Designing a minibinder against a bacterial acyl-CoA thioesterase

This site posed two chemical problems at once. The edge of a β-strand called for backbone hydrogen bonds in the right register, while the neighboring helix presented leucine, isoleucine and alanine, bordered by histidine and arginine. A binder had to cover that greasy surface and also accommodate its polar rim.

The target was a bacterial acyl-CoA thioesterase: MVQVVLPNDANPLGFILGGTVMHLIDIAGAIACHRHTRSLLVTAALDGLQFLHSIKVGDLIILQARVTAAWKTSLEVEVEVFSEETLTGTRRMTSRAYLTFVAINRDGGRVPIPALTLSTDAERQKAVEADERRQARLKAKQRLAP

The starting minibinder was: SPRPPIEVELRFRFGGRGKVLIRIIYPAEDPEEVREDVRRFFRRNARRLREALRRLFGLRRDRDDDGFTITLRFRRDGEEEEIELR

Every structure and outcome here was computed, and none rests on a binding measurement.

At the start, the binder's second strand paired with the target's Ile61, Leu63 and Ala65, and its helix lay along the target's Thr20 to Arg35. All mutations were in the binder, and each mutant was compared with its parent, the best design up to that point.

1. Val20Leu with Ile83Leu was predicted to be neutral. Binder Val20 had only grazed the target, whereas the longer leucine rested against target Leu24 and Ile61. Position 83 stayed clear of the interface. The added contact brought no evident gain, and the starting design remained the parent.

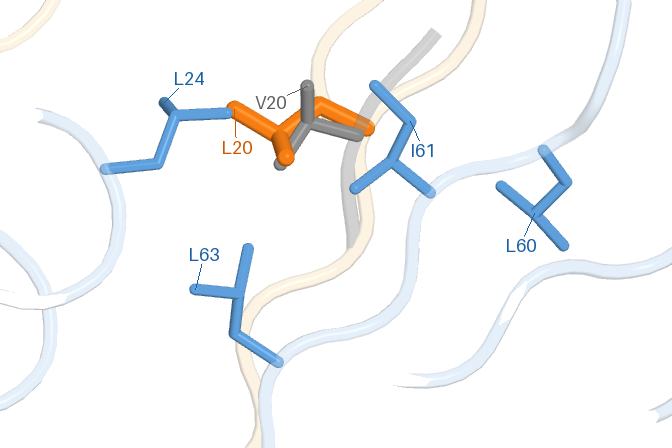
Val20Leu beside target Leu24, Leu60, Ile61 and Leu63, with the old side chain gray, the new one orange and target residues blue. Throughout, dashed lines are the polar contacts of just the one model drawn; the discussion ignores those that don't recur across predictions.

2. Leu21Tyr, Asp37Trp and Leu56Arg gave a mutant expected to be a far weaker binder. The pose changed, and position 21 lost its backbone bonds to target Ile61 and Leu63. Tryptophan traded a salt bridge to target Arg35 for packing, while arginine gave up target Thr20 and Leu24 and bonded to the Gly19 backbone. Any of these could have been costly.

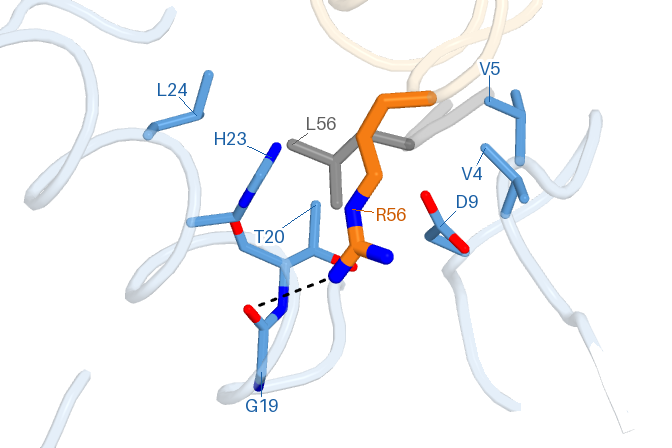
Leu56Arg near target Gly19, Thr20, His23 and Leu24.

3. The combination of Ile22Phe, Arg23Leu and Val38Ile was strongly disfavored by the calculation. No reliable arrangement of the complex emerged. In the parent, Ile22 sat against target Ala28 and Leu63, and Arg23 hydrogen-bonded to target Gln64. A phenyl ring might have crowded the former site, and leucine could not make the latter bond.

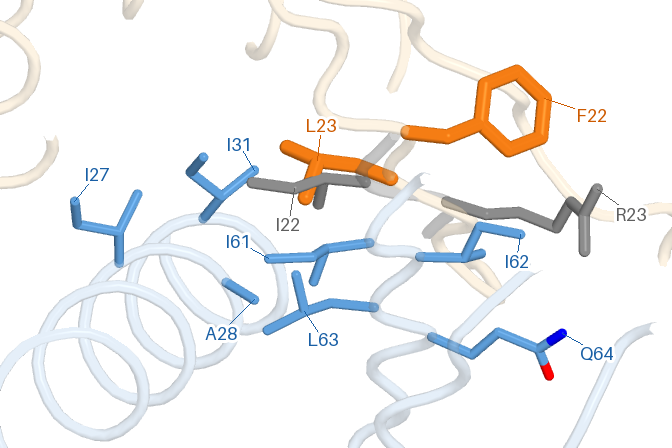
Ile22Phe and Arg23Leu near target Ala28, Ile31, Leu63 and Gln64.

4. With Ile22Asn, Val38Asn and Leu56Ile, the design was much less likely to bind, by the model. Its placement was too uncertain to read contacts from. An amide in the nonpolar space by target Ala28 and Leu63 was a plausible cause, since buried polar groups need partners, but it was not tested alone.

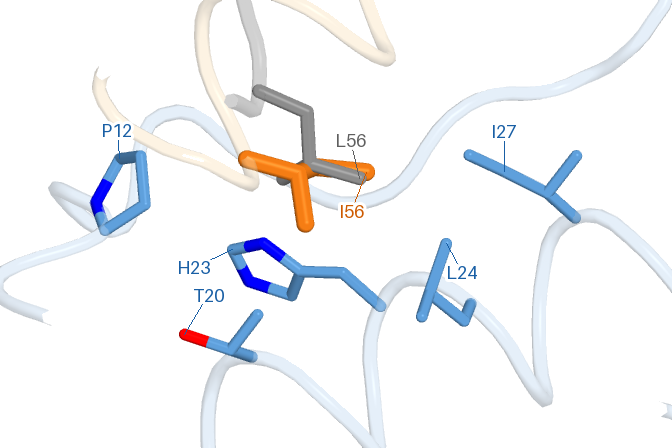
Leu56Ile near target Thr20, His23, Leu24 and Ile27.

5. Lys19Tyr, Tyr26Trp and Phe41Thr were together predicted to be highly deleterious. The model could not settle on a binding mode. Binder Tyr26 had hydrogen-bonded to target His34, and Phe41 had leaned on the same histidine, so its surroundings were disturbed from both sides. Position 19 had supplied a backbone bond to target Ile61.

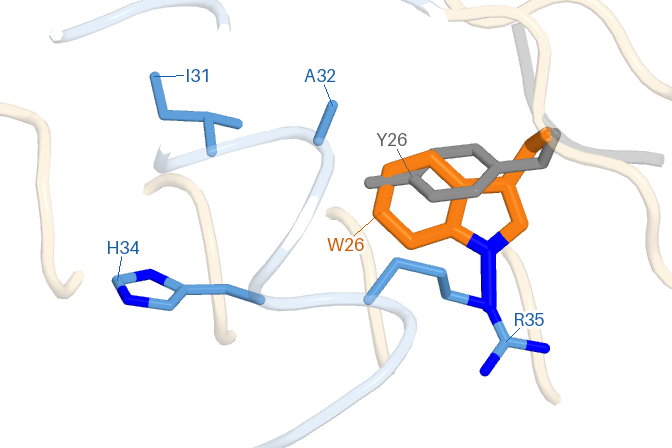
Tyr26Trp near target Ile31, Ala32, His34 and Arg35.

6. The calculation heavily disfavored Val34Met with Arg40Gly. Methionine still met target Arg35, as valine had, but the binder shifted and its Arg23 lost the hydrogen bond to target Gln64. Position 40 made no lasting contact either way, though glycine there may have loosened the binder's helix.

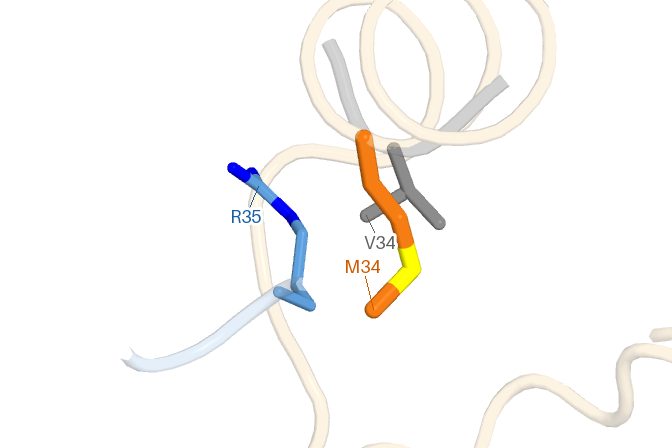
Val34Met beside target Arg35.

7. Lys19Ile and Pro27Arg produced a design expected to be a stronger binder. Position 19 kept its backbone bond to target Ile61, now with a residue well suited to strands. Where proline had scarcely reached target Glu123, arginine formed a salt bridge and also lay against target Ser119. The charge pair may have helped, even though binder Glu29 lost its own with target Arg35. This mutant became the parent.

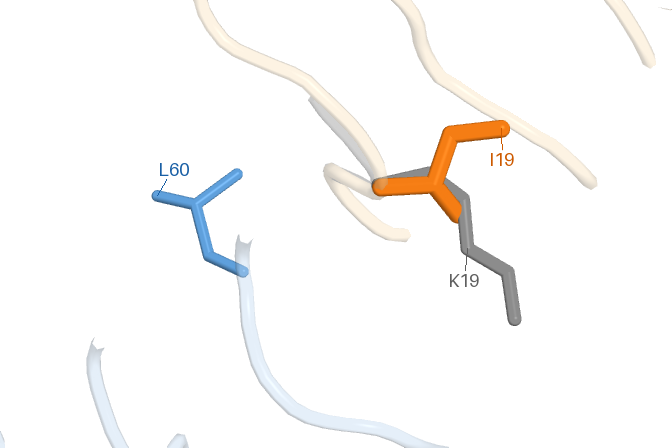
Lys19Ile beside target Leu60.

8. Gly18Ser with Val20Ala left the predicted binding essentially unchanged. Serine, like glycine, only brushed target Leu60, and alanine gave up the contact that valine made with target Leu24 in this parent. That contact therefore seemed dispensable, and the parent was retained.

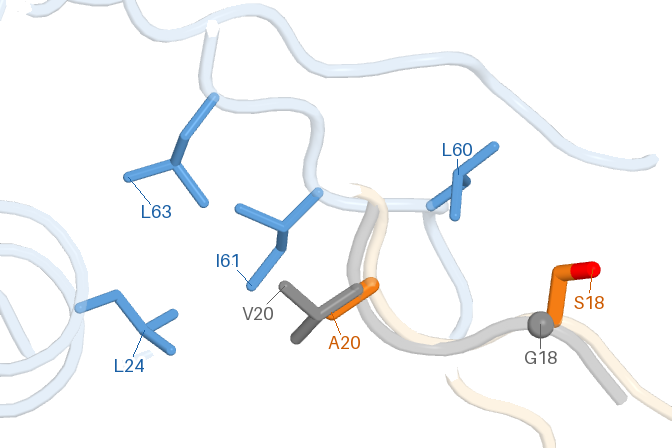
Val20Ala and Gly18Ser near target Leu24, Leu60, Ile61 and Leu63.

9. Arg3Leu, Pro5Glu and Ala52Glu were jointly predicted to be beneficial. None of the old residues had held steady contact. Now Leu3 lay against target Thr117, and its backbone bonded to Ser119. Glu5 paired with target Arg66, despite approaching the like charge of Glu123, and Glu52 hydrogen-bonded to target His23 while covering Ile27. The wider footprint probably helped, and all three mutations were carried forward.

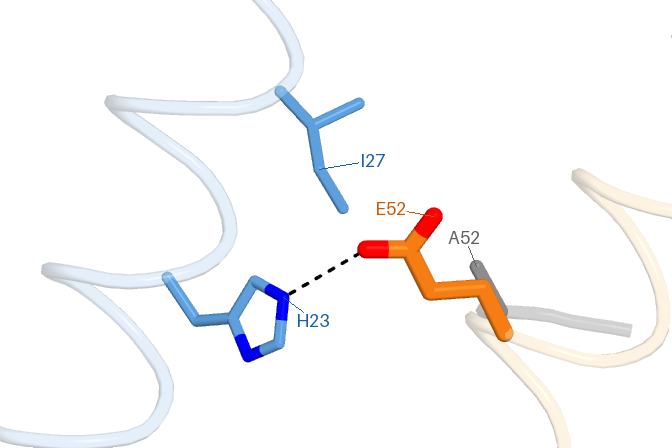
Ala52Glu beside target His23 and Ile27.

10. The mutant carrying Ile22Val, Ile24Trp and Leu49Ile was far less likely to bind, by the model. It had no trustworthy position on the target. The parent's Ile22 and Ile24 had covered target Ala28, Ile31 and Ala32, and this shallow surface may have had no room for an indole, although the smaller changes could also have contributed.

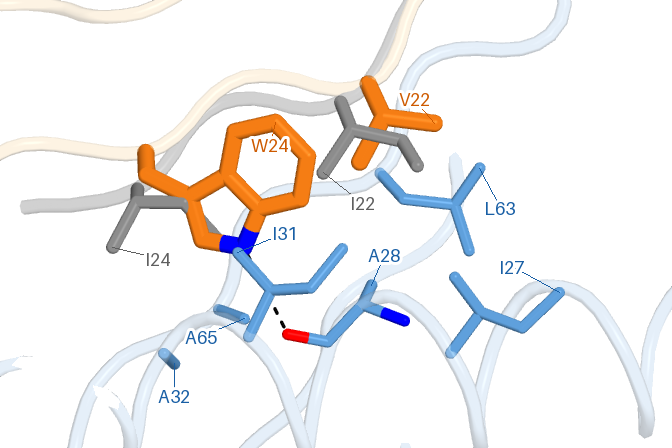
Ile24Trp and Ile22Val near target Ala28, Ile31, Ala32 and Leu63.

11. Leu56Phe with Leu59Pro was expected to give a weaker binder. Phenylalanine kept target Thr20 and His23 but lost Leu24, and proline dropped a faint contact with target Val5 and Leu6. Binder Tyr26 also lost its bond to target His34. A poorly fitting ring or a stiffened loop might have been responsible.

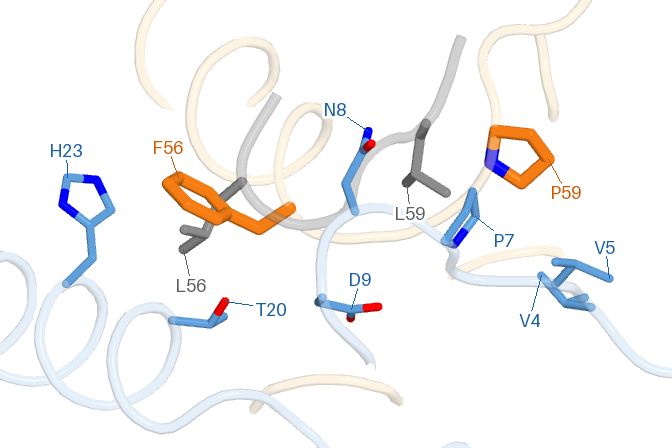
Leu56Phe and Leu59Pro near target Val5, Pro7, Thr20 and His23.

12. A large deleterious effect was predicted for Ser1Pro, Val20Met and Val34Ala. Position 1 remained marginal, methionine added target Ile61 to its Leu24 contact, and alanine still touched target Arg35. The bond from binder Tyr26 to target His34 disappeared, but the contacts did not explain so steep a fall.

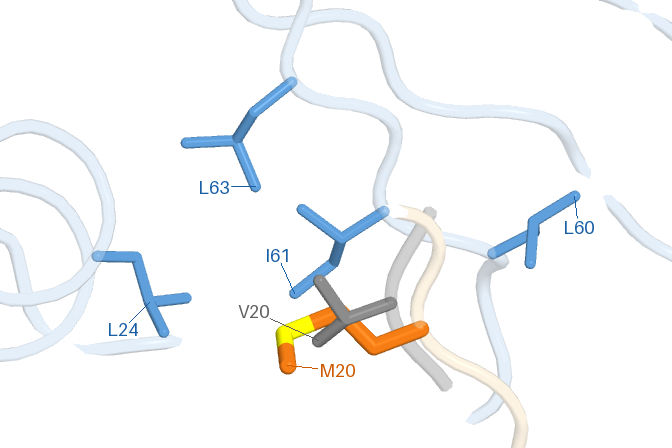
Val20Met near target Leu24, Leu60, Ile61 and Leu63.

13. Arg17Tyr and Leu56Val were sharply disfavored by the calculation. Arginine had skimmed target Gly58, whereas tyrosine reached target Leu6, and the shorter valine lost target Thr20. Elsewhere, binder Val20, Arg23 and Phe57 lost interactions with target Leu24, Gln64 and Ile61, respectively. New packing against target Leu60 apparently did not compensate.

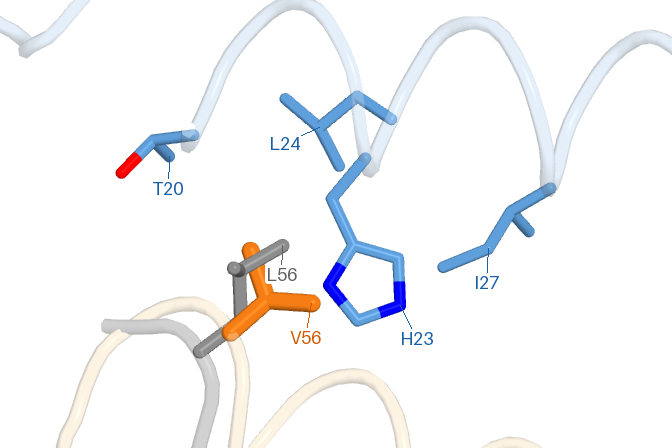
Leu56Val near target Thr20, His23, Leu24 and Ile27.

14. Arg35Val, Val38Thr and Leu56Ile made the design more likely to bind, by the model. Binder position 35 stayed off the target. Threonine, close to valine in shape, turned a glancing contact into a hydrogen bond with target His34, a plausible source of the gain. Binder Arg17 also bonded to target Thr86. Ile56 kept only target His23, so broad contact there seemed unnecessary. This mutant became the parent.

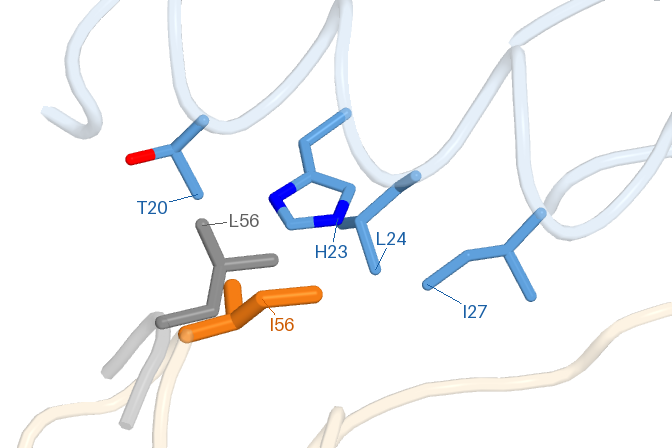
Leu56Ile near target Thr20, His23, Leu24 and Ile27.

15. Val20Leu, Arg39Ala and Leu85Phe yielded what was expected to be a weaker binder. Leucine again added target Ile61, while binder Leu3 lost its packing against target Ser119. Positions 39 and 85 stayed outside the interface. Because the first mutant had tolerated Val20Leu, these outlying mutations were the likelier cause, though the contacts offered no mechanism.

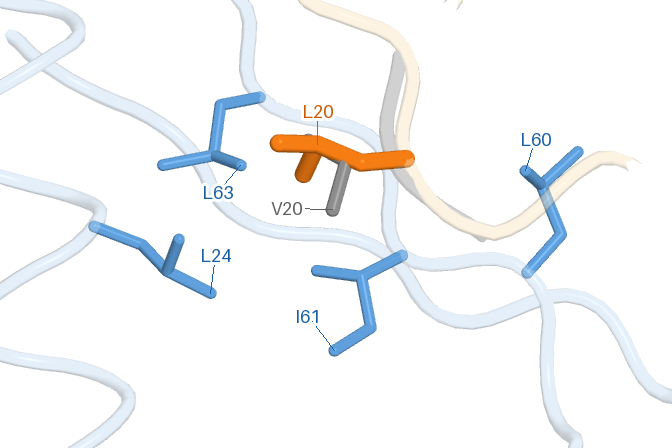
Val20Leu near target Leu24, Leu60, Ile61 and Leu63.

16. Val20Leu paired with Leu21Ile was neither favored nor disfavored by the calculation. Isoleucine preserved the backbone bonds to target Ile61 and Leu63 and added Leu60 to the existing Ile62 contact. Leu20 reached target Ile61, but binder Arg17 let go of target Gly58. Gains and losses may have cancelled, and the parent stood.

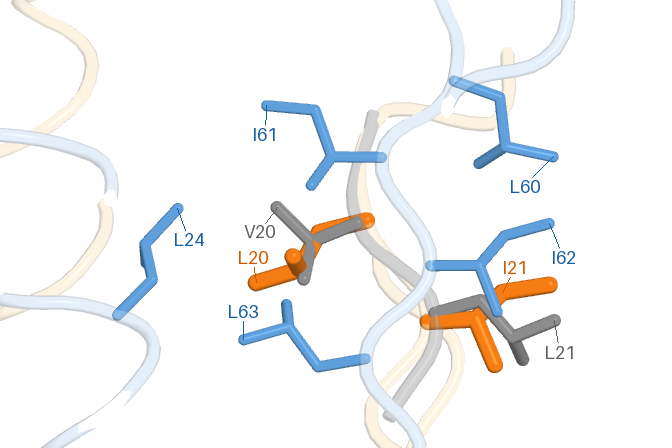
Leu21Ile and Val20Leu near target Leu24, Leu60, Ile61, Ile62 and Leu63.

17. The predicted effect of Glu7Ile, Leu21Ile and Tyr26Leu was neutral. Position 7 stayed away from the target, and Ile21 again added target Leu60. Leu26 kept contact with target Arg35 but lost tyrosine's hydrogen bonds to His34 and the backbone of Ile31 and Ala32. Those bonds thus appeared expendable in this setting, and the parent was unchanged.

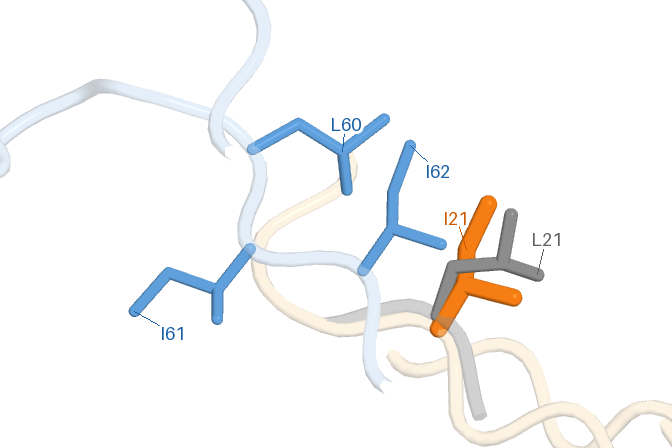
Leu21Ile beside target Leu60, Ile61 and Ile62.

The best design was mutant 14, carrying Arg3Leu, Pro5Glu, Lys19Ile, Pro27Arg, Arg35Val, Val38Thr, Ala52Glu and Leu56Ile. It had a confidently modelled interface and was expected to be a far stronger binder than the starting design.

Its sequence was: SPLPEIEVELRFRFGGRGIVLIRIIYRAEDPEEVVEDTRRFFRRNARRLREELRRIFGLRRDRDDDGFTITLRFRRDGEEEEIELR

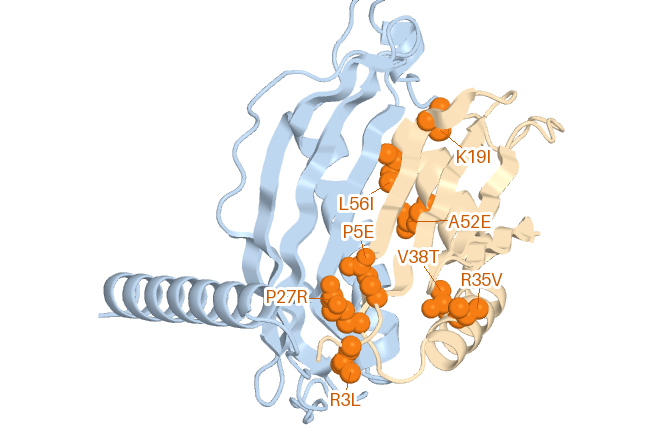
The final complex, with the target pale blue, the binder pale orange and the side chains that differ from the start as orange spheres.

What did the predictions favor for this target? At the center, they favored backbone pairing from binder positions 19, 21, 23 and 25 to target Ile61, Leu63 and Ala65, with leucine or isoleucine at 21. Binder Ile22 and Ile24, supported by Phe42, Leu49 and Phe57, supplied nonpolar cover from target Leu24 to Ala32. Position 56 accepted leucine or isoleucine, and extra bulk at 20 brought no gain.

At the rim, they favored complementary partners: binder Arg27 for target Glu123, Asp37 for Arg35, Thr38 for His34, Arg23 for Gln64 and Arg17 for Thr86, with Leu3 against target Thr117 and Ser119. Glu5 and Glu52 arrived in a favored mutant, but their contacts did not persist in the final model.

The predictions argued against replacing binder Ile22 or Val34, placing large aromatics at 21, 22 or 24, and putting arginine or phenylalanine at 56. Because mutations always came in groups, these preferences remained inferences about individual positions.